# Designing an antibody against a Trm112 family protein

Our target is a Trm112 family protein from Nitrosarchaeum sp.: MNKTLIDILACPIDKNHPLELYEIKEKNNVVSEGVLFCPKCSRFYPIIEEIPIMLPDELRNKEQEIEFLTNNKRNLPEKIITMANPWHL

Our starting antibody Fv, numbered sequentially along each chain: VH: EVQLQQSGVELVRAGSSVKMSCKASGYPITDHEINWVKQRPGQGLEWIGYNFPGFSDTTYNEKFKGKTTLTVDKSSNTAYMQLRSLTSEDSAVYFCARKVHGRQPQDDNYWGQGTTLTVSS VL: DIQMTQIPSSLSASLGDRVSISCRASQDVDSFFNWYQQKPDGTIKLLIYFTSNRTSGVPSRFSGSGSGTDYSLTISNLEQEDIATYFCQQESEDLDTFGGGTKLEIK

Backbone model:
Amino acid sequence: MNKTLIDILACPIDKNHPLELYEIKEKNNVVSEGVLFCPKCSRFYPIIEEIPIMLPDELRNKEQEIEFLTNNKRNLPEKIITMANPWHL
Amino acid sequence: EVQLQQSGVELVRAGSSVKMSCKASGYPITDHEINWVKQRPGQGLEWIGYNFPGFSDTTYNEKFKGKTTLTVDKSSNTAYMQLRSLTSEDSAVYFCARKVHGRQPQDDNYWGQGTTLTVSS
Amino acid sequence: DIQMTQIPSSLSASLGDRVSISCRASQDVDSFFNWYQQKPDGTIKLLIYFTSNRTSGVPSRFSGSGSGTDYSLTISNLEQEDIATYFCQQESEDLDTFGGGTKLEIK
Repeated sequence: MNKTLIDILACPIDKNHPLELYEIKEKNNVVSEGVLFCPKCSRFYPIIEEIPIMLPDELRNKEQEIEFLTNNKRNLPEKIITMANPWHL
Repeated sequence: EVQLQQSGVELVRAGSSVKMSCKASGYPITDHEINWVKQRPGQGLEWIGYNFPGFSDTTYNEKFKGKTTLTVDKSSNTAYMQLRSLTSEDSAVYFCARKVHGRQPQDDNYWGQGTTLTVSS
Repeated sequence: DIQMTQIPSSLSASLGDRVSISCRASQDVDSFFNWYQQKPDGTIKLLIYFTSNRTSGVPSRFSGSGSGTDYSLTISNLEQEDIATYFCQQESEDLDTFGGGTKLEIK
């Protein structure tokens, strides 16, 4: 994900802006792994292979995203790992 | 304010076991991981492992598996490290540390004062 | 196992000098790289985390840089209180490894 997108991205559920960006990995100033977090509804949206998964809950893969959180439990704050919507550890 | 207070100097015989403590104050010990580090005299630092009680996660450096046991007592807010089958190579200073990992803000990194262990033959 | 090569093992410098300490990891650690200071009394303090971020209260004369396998700590305008042993650490893959340390002395 290009970091400049944070200036225009809004939560797909409640339209809240700005979203919070939590980088885990980057390559050439592009976020390759991370999280976009909505402070209004506490939803998280993983960034995987440079692509933010900004979809409604019913179109998301819970099993894949739980694995993402498990692999990054030390790399993300508690409000995401144990408390975020639509699911958490 | 956050502090980690470690148990005092230990003098023990080879072949025995020892259990040292790391008492956390200023926060619930379940909220953060506790790392353990070994430093032999005149040598560098060697990571032993961590306990992250909130996730029931205990992870060991392979070198220390079978030698060490890391536990946490939530009611006393205290982390413990037990070393078994002590030899002279176990004589060192042992530190506990509350660490934050990766890119997260690190104003929460705190170290205990160390526990000196001397193993006599 | 990721091995860490830290150089130099000891360093002698004058007050006001600029010094640099280098660490090389045996594989790419994705900037998961920290620097610690151990004072002569044995107390340990995190100086730099994730390659270049100073911990709160660390003077701006301490700076970290690097990427991939190669990382460095620079101390500008060396002061008496900087007498310490410095350790690099990688923390990629949930397995921590420390460098051998650099003992800094003032001549």

Every structure and outcome we will see comes from computation, not experiment.

## Trial 1: heavy G102D

The predicted outcome of heavy G102D is a loss of binding. This CDR-H3 glycine makes no steady contact, yet with aspartate the model cannot place the antibody reliably. Contacts don't explain this; perhaps the loop needs glycine's flexibility. The starting design remains our baseline, the best so far.

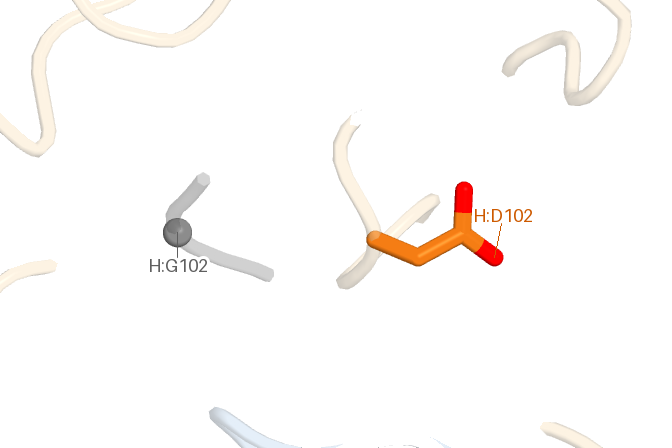
Heavy G102D on the earlier pose, with the old side chain gray, the new one orange, and no target residue (blue in other close-ups) near enough to draw. These views use one predicted model apiece and draw its polar contacts as dashes; some don't hold up in repeat predictions, and the text doesn't count them.

## Trial 2: heavy E33D, heavy R103D, light E93S

Consider heavy E33D, heavy R103D and light E93S, which together worsen predicted binding. In the baseline, heavy Glu33 in CDR-H1 forms a salt bridge with target Arg74, and heavy Arg103 in CDR-H3 forms one with target Glu23. Light Glu93 has no steady partner.

The variant's placement is uncertain. Shortening one side chain and reversing another's charge could break those bridges, but we cannot single out a swap.

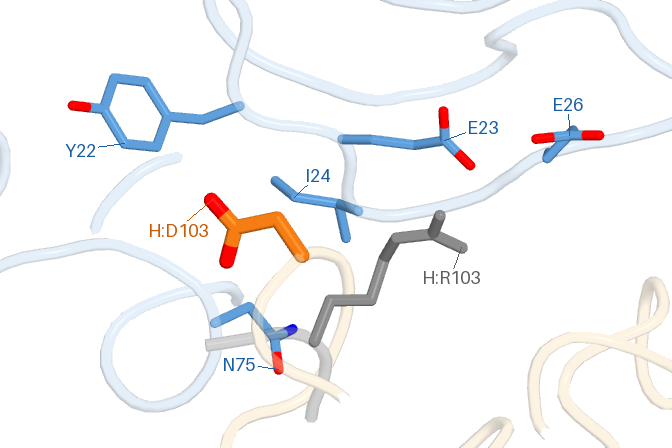
Heavy R103D near target Tyr22, Glu23, Ile24, Glu26 and Asn75.

## Trial 3: light D94I

Should the binder carry light D94I, its predicted affinity will fall. Light Asp94, in CDR-L3, also pairs with target Arg74. Isoleucine cannot balance that positive charge, which probably explains why no dependable complex emerges.

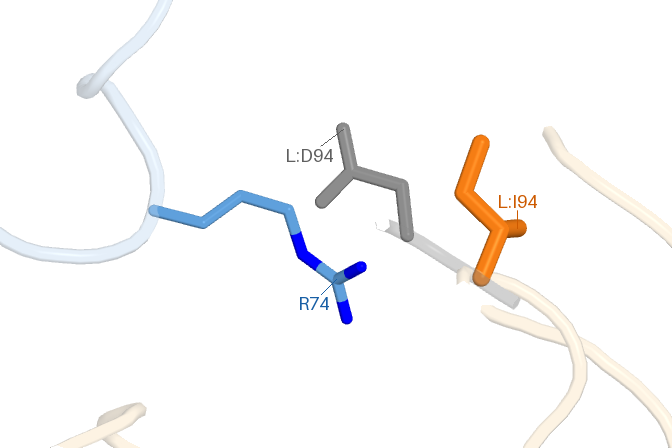
Light D94I beside target Arg74.

## Trial 4: heavy H101P, light D30Y

The outcome of heavy H101P with light D30Y is weaker predicted binding. Heavy His101, in CDR-H3, rests against target Arg74 and hydrogen-bonds to target Asn75. Light Asp30, in CDR-L1, only grazes target Lys25.

Again the model finds no convincing arrangement. Proline removes a polar side chain and constrains the backbone, though this trial cannot separate the swaps.

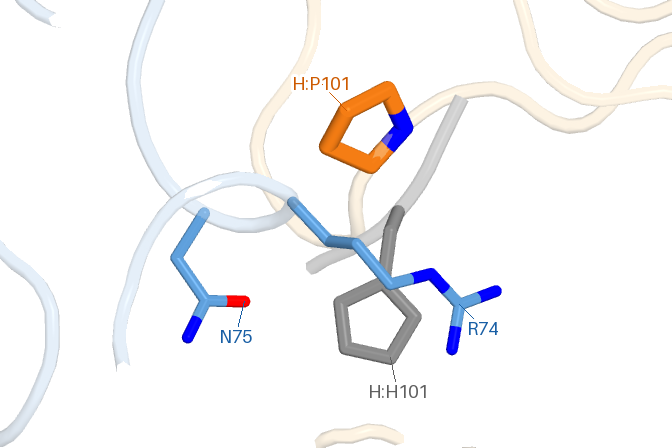
Heavy H101P, laid onto the earlier pose, near target Arg74 and Asn75.

## Trial 5: heavy Y50V

Consider heavy Y50V, which leaves predicted binding about where it was. Both tyrosine and valine at this CDR-H2 position touch target Arg74, so the ring appears dispensable. Nearby, heavy Asn35 gains a hydrogen bond to that arginine, while heavy Gln104 loses touch with target Leu76. We keep tyrosine.

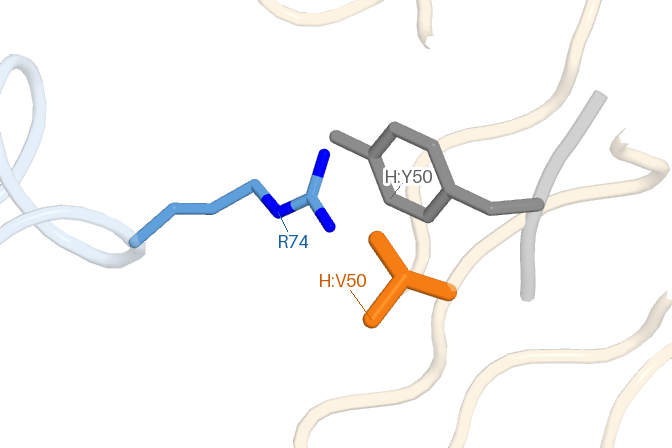
Heavy Y50V beside target Arg74.

## Trial 6: heavy R103I

Should the binder carry heavy R103I, its affinity is expected to hold roughly steady. Isoleucine gives up the salt bridge to target Glu23 but, like arginine, lies against that residue and target Ile24. Packing may therefore matter more here than positive charge. The baseline stands.

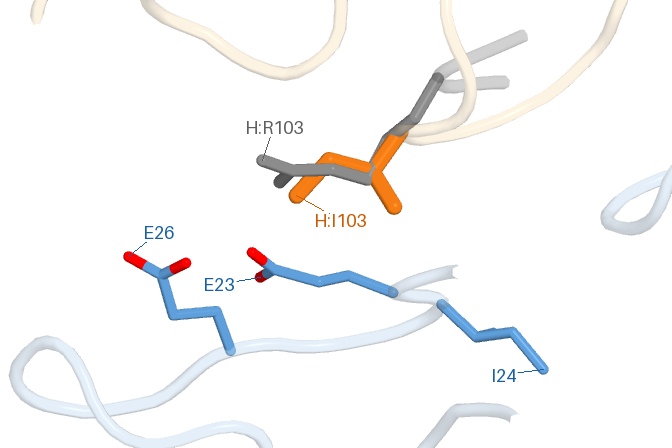
Heavy R103I near target Glu23, Ile24 and Glu26.

## Trial 7: heavy E33D, heavy F55D, light D30Q

The computed outcome of heavy E33D, heavy F55D and light D30Q is a loss of binding, with no trustworthy structure to inspect. Heavy Phe55, in CDR-H2, normally nestles among target Lys73, Ile81, Thr82 and Leu89. Aspartate seems a poor match for that largely nonpolar patch. But we also shorten heavy Glu33 and neutralize light Asp30, so the cause stays open.

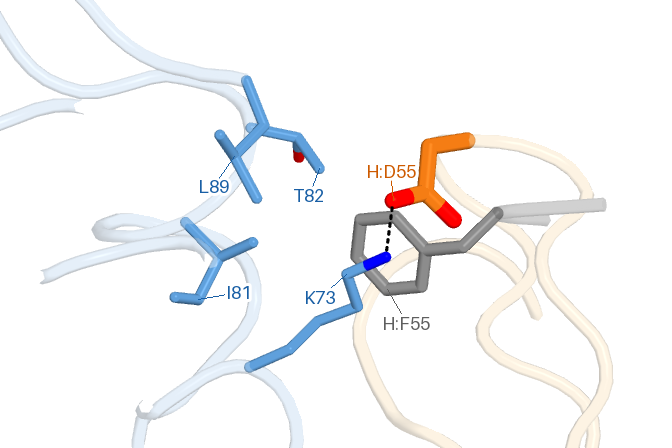
Heavy F55D among target Lys73, Ile81, Thr82 and Leu89.

## Trial 8: heavy P28I, light F32Q

Consider heavy P28I with light F32Q, which greatly improves predicted binding. Heavy position 28, in CDR-H1, has no steady contact before or after. In CDR-L1, light Phe32 merely brushes target Ile24 and Asn75, whereas glutamine hydrogen-bonds to the Ile24 backbone.

Meanwhile, heavy His101 moves its hydrogen bond from target Asn75 to Arg74, and light Asp30 settles against target Lys25. An amide plausibly suits this stretch of target strand, although we cannot divide the credit. Both swaps enter the baseline.

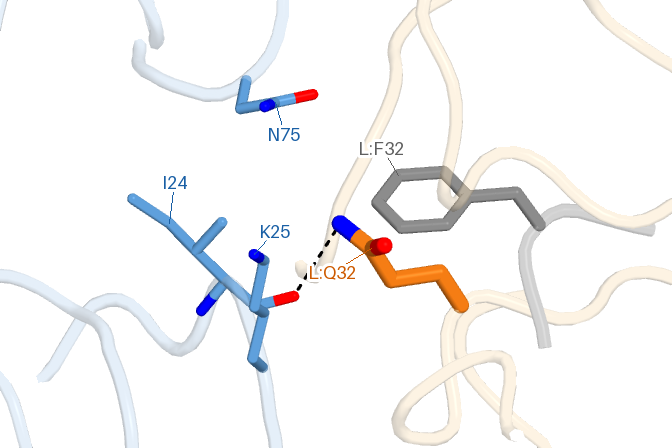
Light F32Q near target Ile24, Lys25 and Asn75.

## Trial 9: heavy F52L, light F50Y

Should the binder carry heavy F52L and light F50Y, its predicted affinity will fall sharply. Heavy Leu52 still touches target Arg74, as phenylalanine did. In CDR-L2, light Tyr50 adds a hydrogen bond to the target Ile24 backbone and trades contact with target Glu26 for Lys25.

But the whole antibody shifts. Heavy Phe55 leaves target Leu89, and heavy His101 loses its hydrogen bond to target Arg74. Those losses may outweigh the local gain. We keep neither swap.

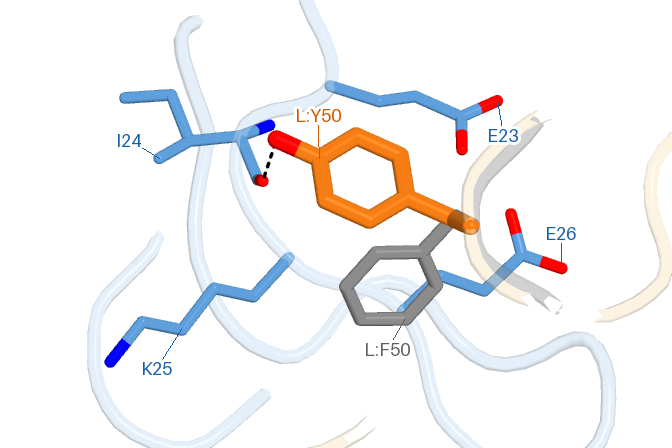
Light F50Y, with the old binder laid onto the new pose, near target Glu23, Ile24, Lys25 and Glu26.

## Trial 10: heavy F52W

The outcome of heavy F52W is no real change in predicted binding. The larger ring in CDR-H2 keeps contact with target Arg74 and reaches target Lys73. There seems to be room for it, but little reward, so phenylalanine stays.

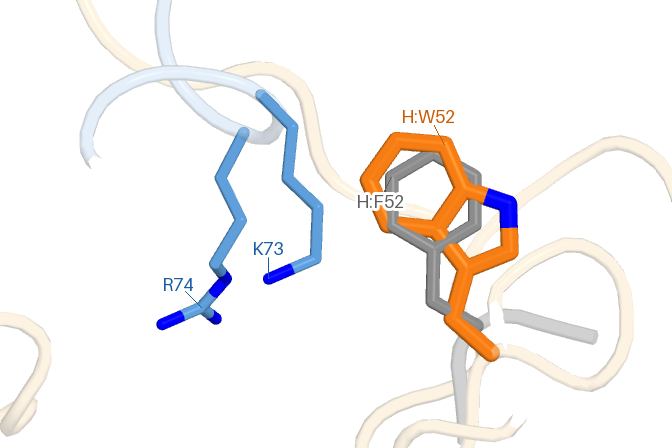
Heavy F52W beside target Lys73 and Arg74.

## Trial 11: heavy E33M, light D30H, light D96Q

Consider heavy E33M, light D30H and light D96Q, which make predicted binding much worse. Each removes a negative charge. Heavy Met33 touches target Arg74 but cannot form a salt bridge, and light Gln96 loses aspartate's faint contact there. Light His30 keeps a backbone hydrogen bond with target Glu26 but drops the baseline's salt bridge to target Lys27.

Heavy Tyr50 and Phe52 also lose contact with target Arg74. New hydrogen bonds from the CDR-L3 backbone apparently cannot compensate, and the baseline holds.

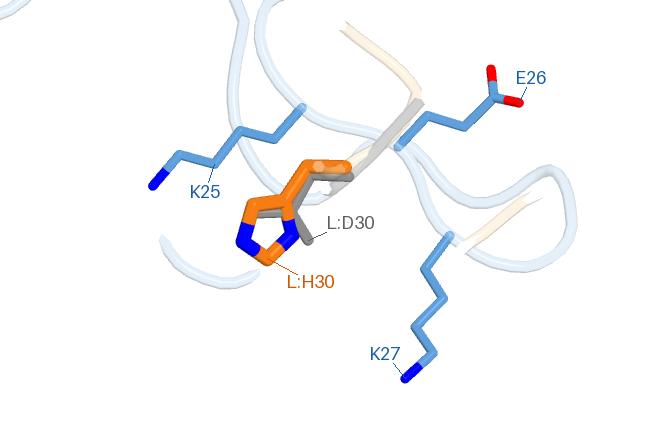
Light D30H near target Lys25, Glu26 and Lys27.

## Trial 12: heavy E33Y

Should the binder carry heavy E33Y, its modelled affinity will drop steeply. Here we change heavy Glu33 alone, replacing the acidic partner of target Arg74 with a bulky neutral ring, and no reliable complex forms. With aspartate and methionine also appearing in losing variants, we can infer that both charge and reach may matter.

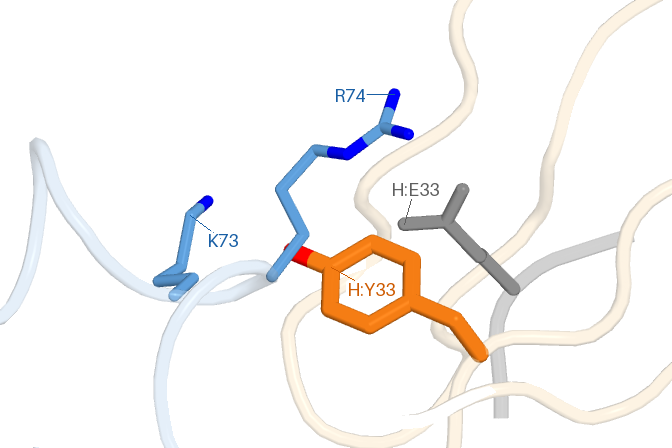
Heavy E33Y beside target Lys73 and Arg74.

## Trial 13: heavy H101E, light Q32F

The predicted outcome of heavy H101E with light Q32F is a large loss of binding. We remove the histidine that contacts target Arg74 and Asn75, along with the glutamine that bonds to the target Ile24 backbone. The placement becomes uncertain, and either swap could be responsible. An extra acid near an arginine is no guarantee of improvement.

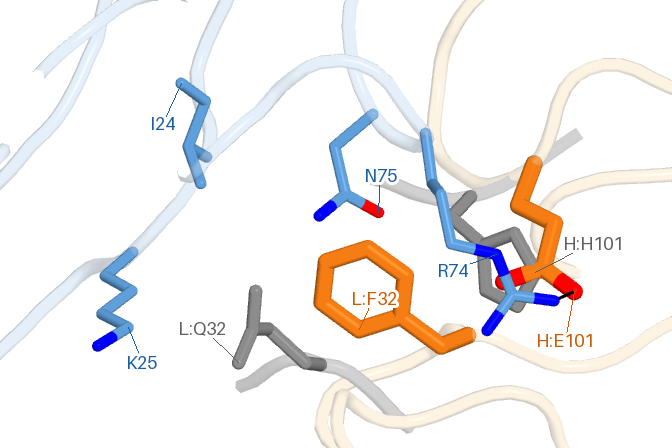
Heavy H101E and light Q32F near target Ile24, Lys25, Arg74 and Asn75.

## Trial 14: light D30Y

Consider light D30Y, which improves predicted binding. Tyrosine gives up the salt bridge to target Lys27, yet still lies against target Lys25 and Lys27 and keeps the backbone hydrogen bond with target Glu26. Its ring may better cover the lysines' hydrocarbon stems. An unfavorable approach between heavy Asp31 and target Glu78 also disappears.

This becomes our baseline. It also casts suspicion on the proline in trial 4, although the background has changed since then.

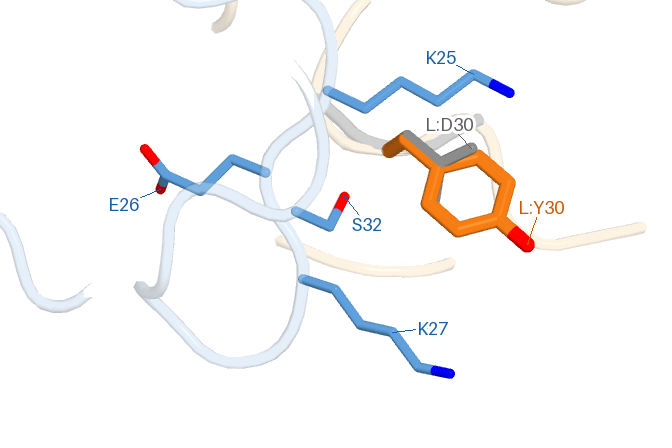
Light D30Y near target Lys25, Glu26, Lys27 and Ser32.

## Trial 15: heavy Y50F, heavy H101Y, light Q32D

Should the binder carry heavy Y50F, heavy H101Y and light Q32D, its predicted affinity will decline. Heavy Phe50 preserves contact with target Arg74. Heavy Tyr101 bonds to that arginine's backbone and extends to target Leu76 and Pro77.

However, light Asp32 loses the hydrogen bond to target Ile24, heavy Gln104 leaves target Leu76, and heavy Asp31 again approaches the like-charged target Glu78. These costs may outweigh the broader contact. We keep the baseline.

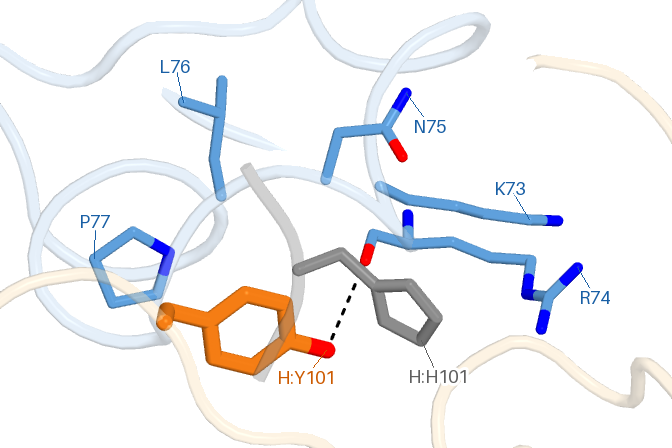
Heavy H101Y, with the old binder laid onto the new pose, near target Lys73, Arg74, Asn75, Leu76 and Pro77.

## Trial 16: heavy G54R, heavy K99L, light Y30L

The outcome of heavy G54R, heavy K99L and light Y30L is a predicted gain in binding. Where glycine had no steady contact, heavy Arg54 reaches from CDR-H2 to form a salt bridge with target Glu78 and touch target Thr82. Light Leu30 preserves tyrosine's contacts.

Heavy position 99, in CDR-H3, makes no steady contact either way, but removing its positive charge may make the site more welcoming to target Arg74. Light Asp96 now pairs with that arginine, while light Gln32 loses its bond to target Ile24. We carry all three swaps forward, with the credit unresolved.

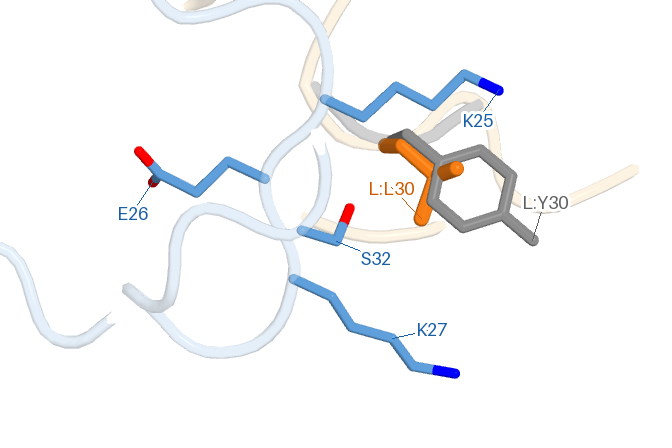
Light Y30L near target Lys25, Glu26, Lys27 and Ser32.

## What this target wants

Our best design carries heavy P28I, G54R and K99L, with light D30L and F32Q. It is predicted to bind far better than the start, through a confidently modelled interface.

Its sequence is: VH: EVQLQQSGVELVRAGSSVKMSCKASGYIITDHEINWVKQRPGQGLEWIGYNFPRFSDTTYNEKFKGKTTLTVDKSSNTAYMQLRSLTSEDSAVYFCARLVHGRQPQDDNYWGQGTTLTVSS VL: DIQMTQIPSSLSASLGDRVSISCRASQDVLSQFNWYQQKPDGTIKLLIYFTSNRTSGVPSRFSGSGSGTDYSLTISNLEQEDIATYFCQQESEDLDTFGGGTKLEIK

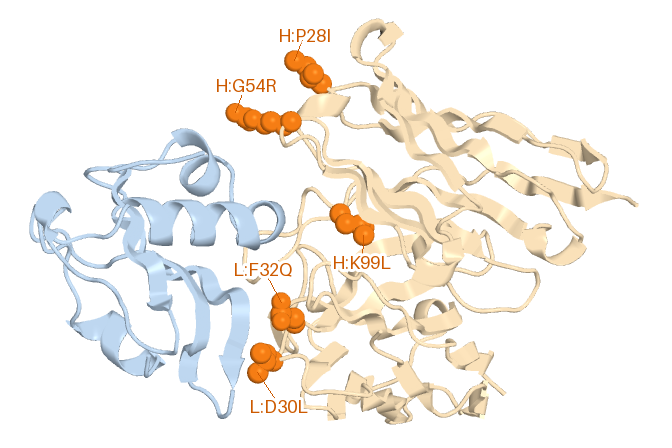
The final complex, with the target pale blue, the binder pale orange, and side chains that differ from the start as orange spheres.

Above all, the predictions favor surrounding target Arg74 with acids, at heavy 33 and light 94 and 96, supported by heavy Asn35 and His101. Heavy 50 and 52 supply packing there, with some latitude in size.

Along the target's helices, they favor keeping heavy Phe55 on the nonpolar patch, heavy Asp57 opposite Lys73, and heavy Arg54 opposite Glu78. Along its strand, they favor tyrosine or leucine at light 30, phenylalanine at light 50, and a side chain that packs well at heavy 103. Glutamine at light 32 belongs to the best designs, though its hydrogen bond does not always persist.

They argue against stripping acids from around target Arg74, replacing heavy Gly102 with aspartate, or accepting new contacts that displace established ones.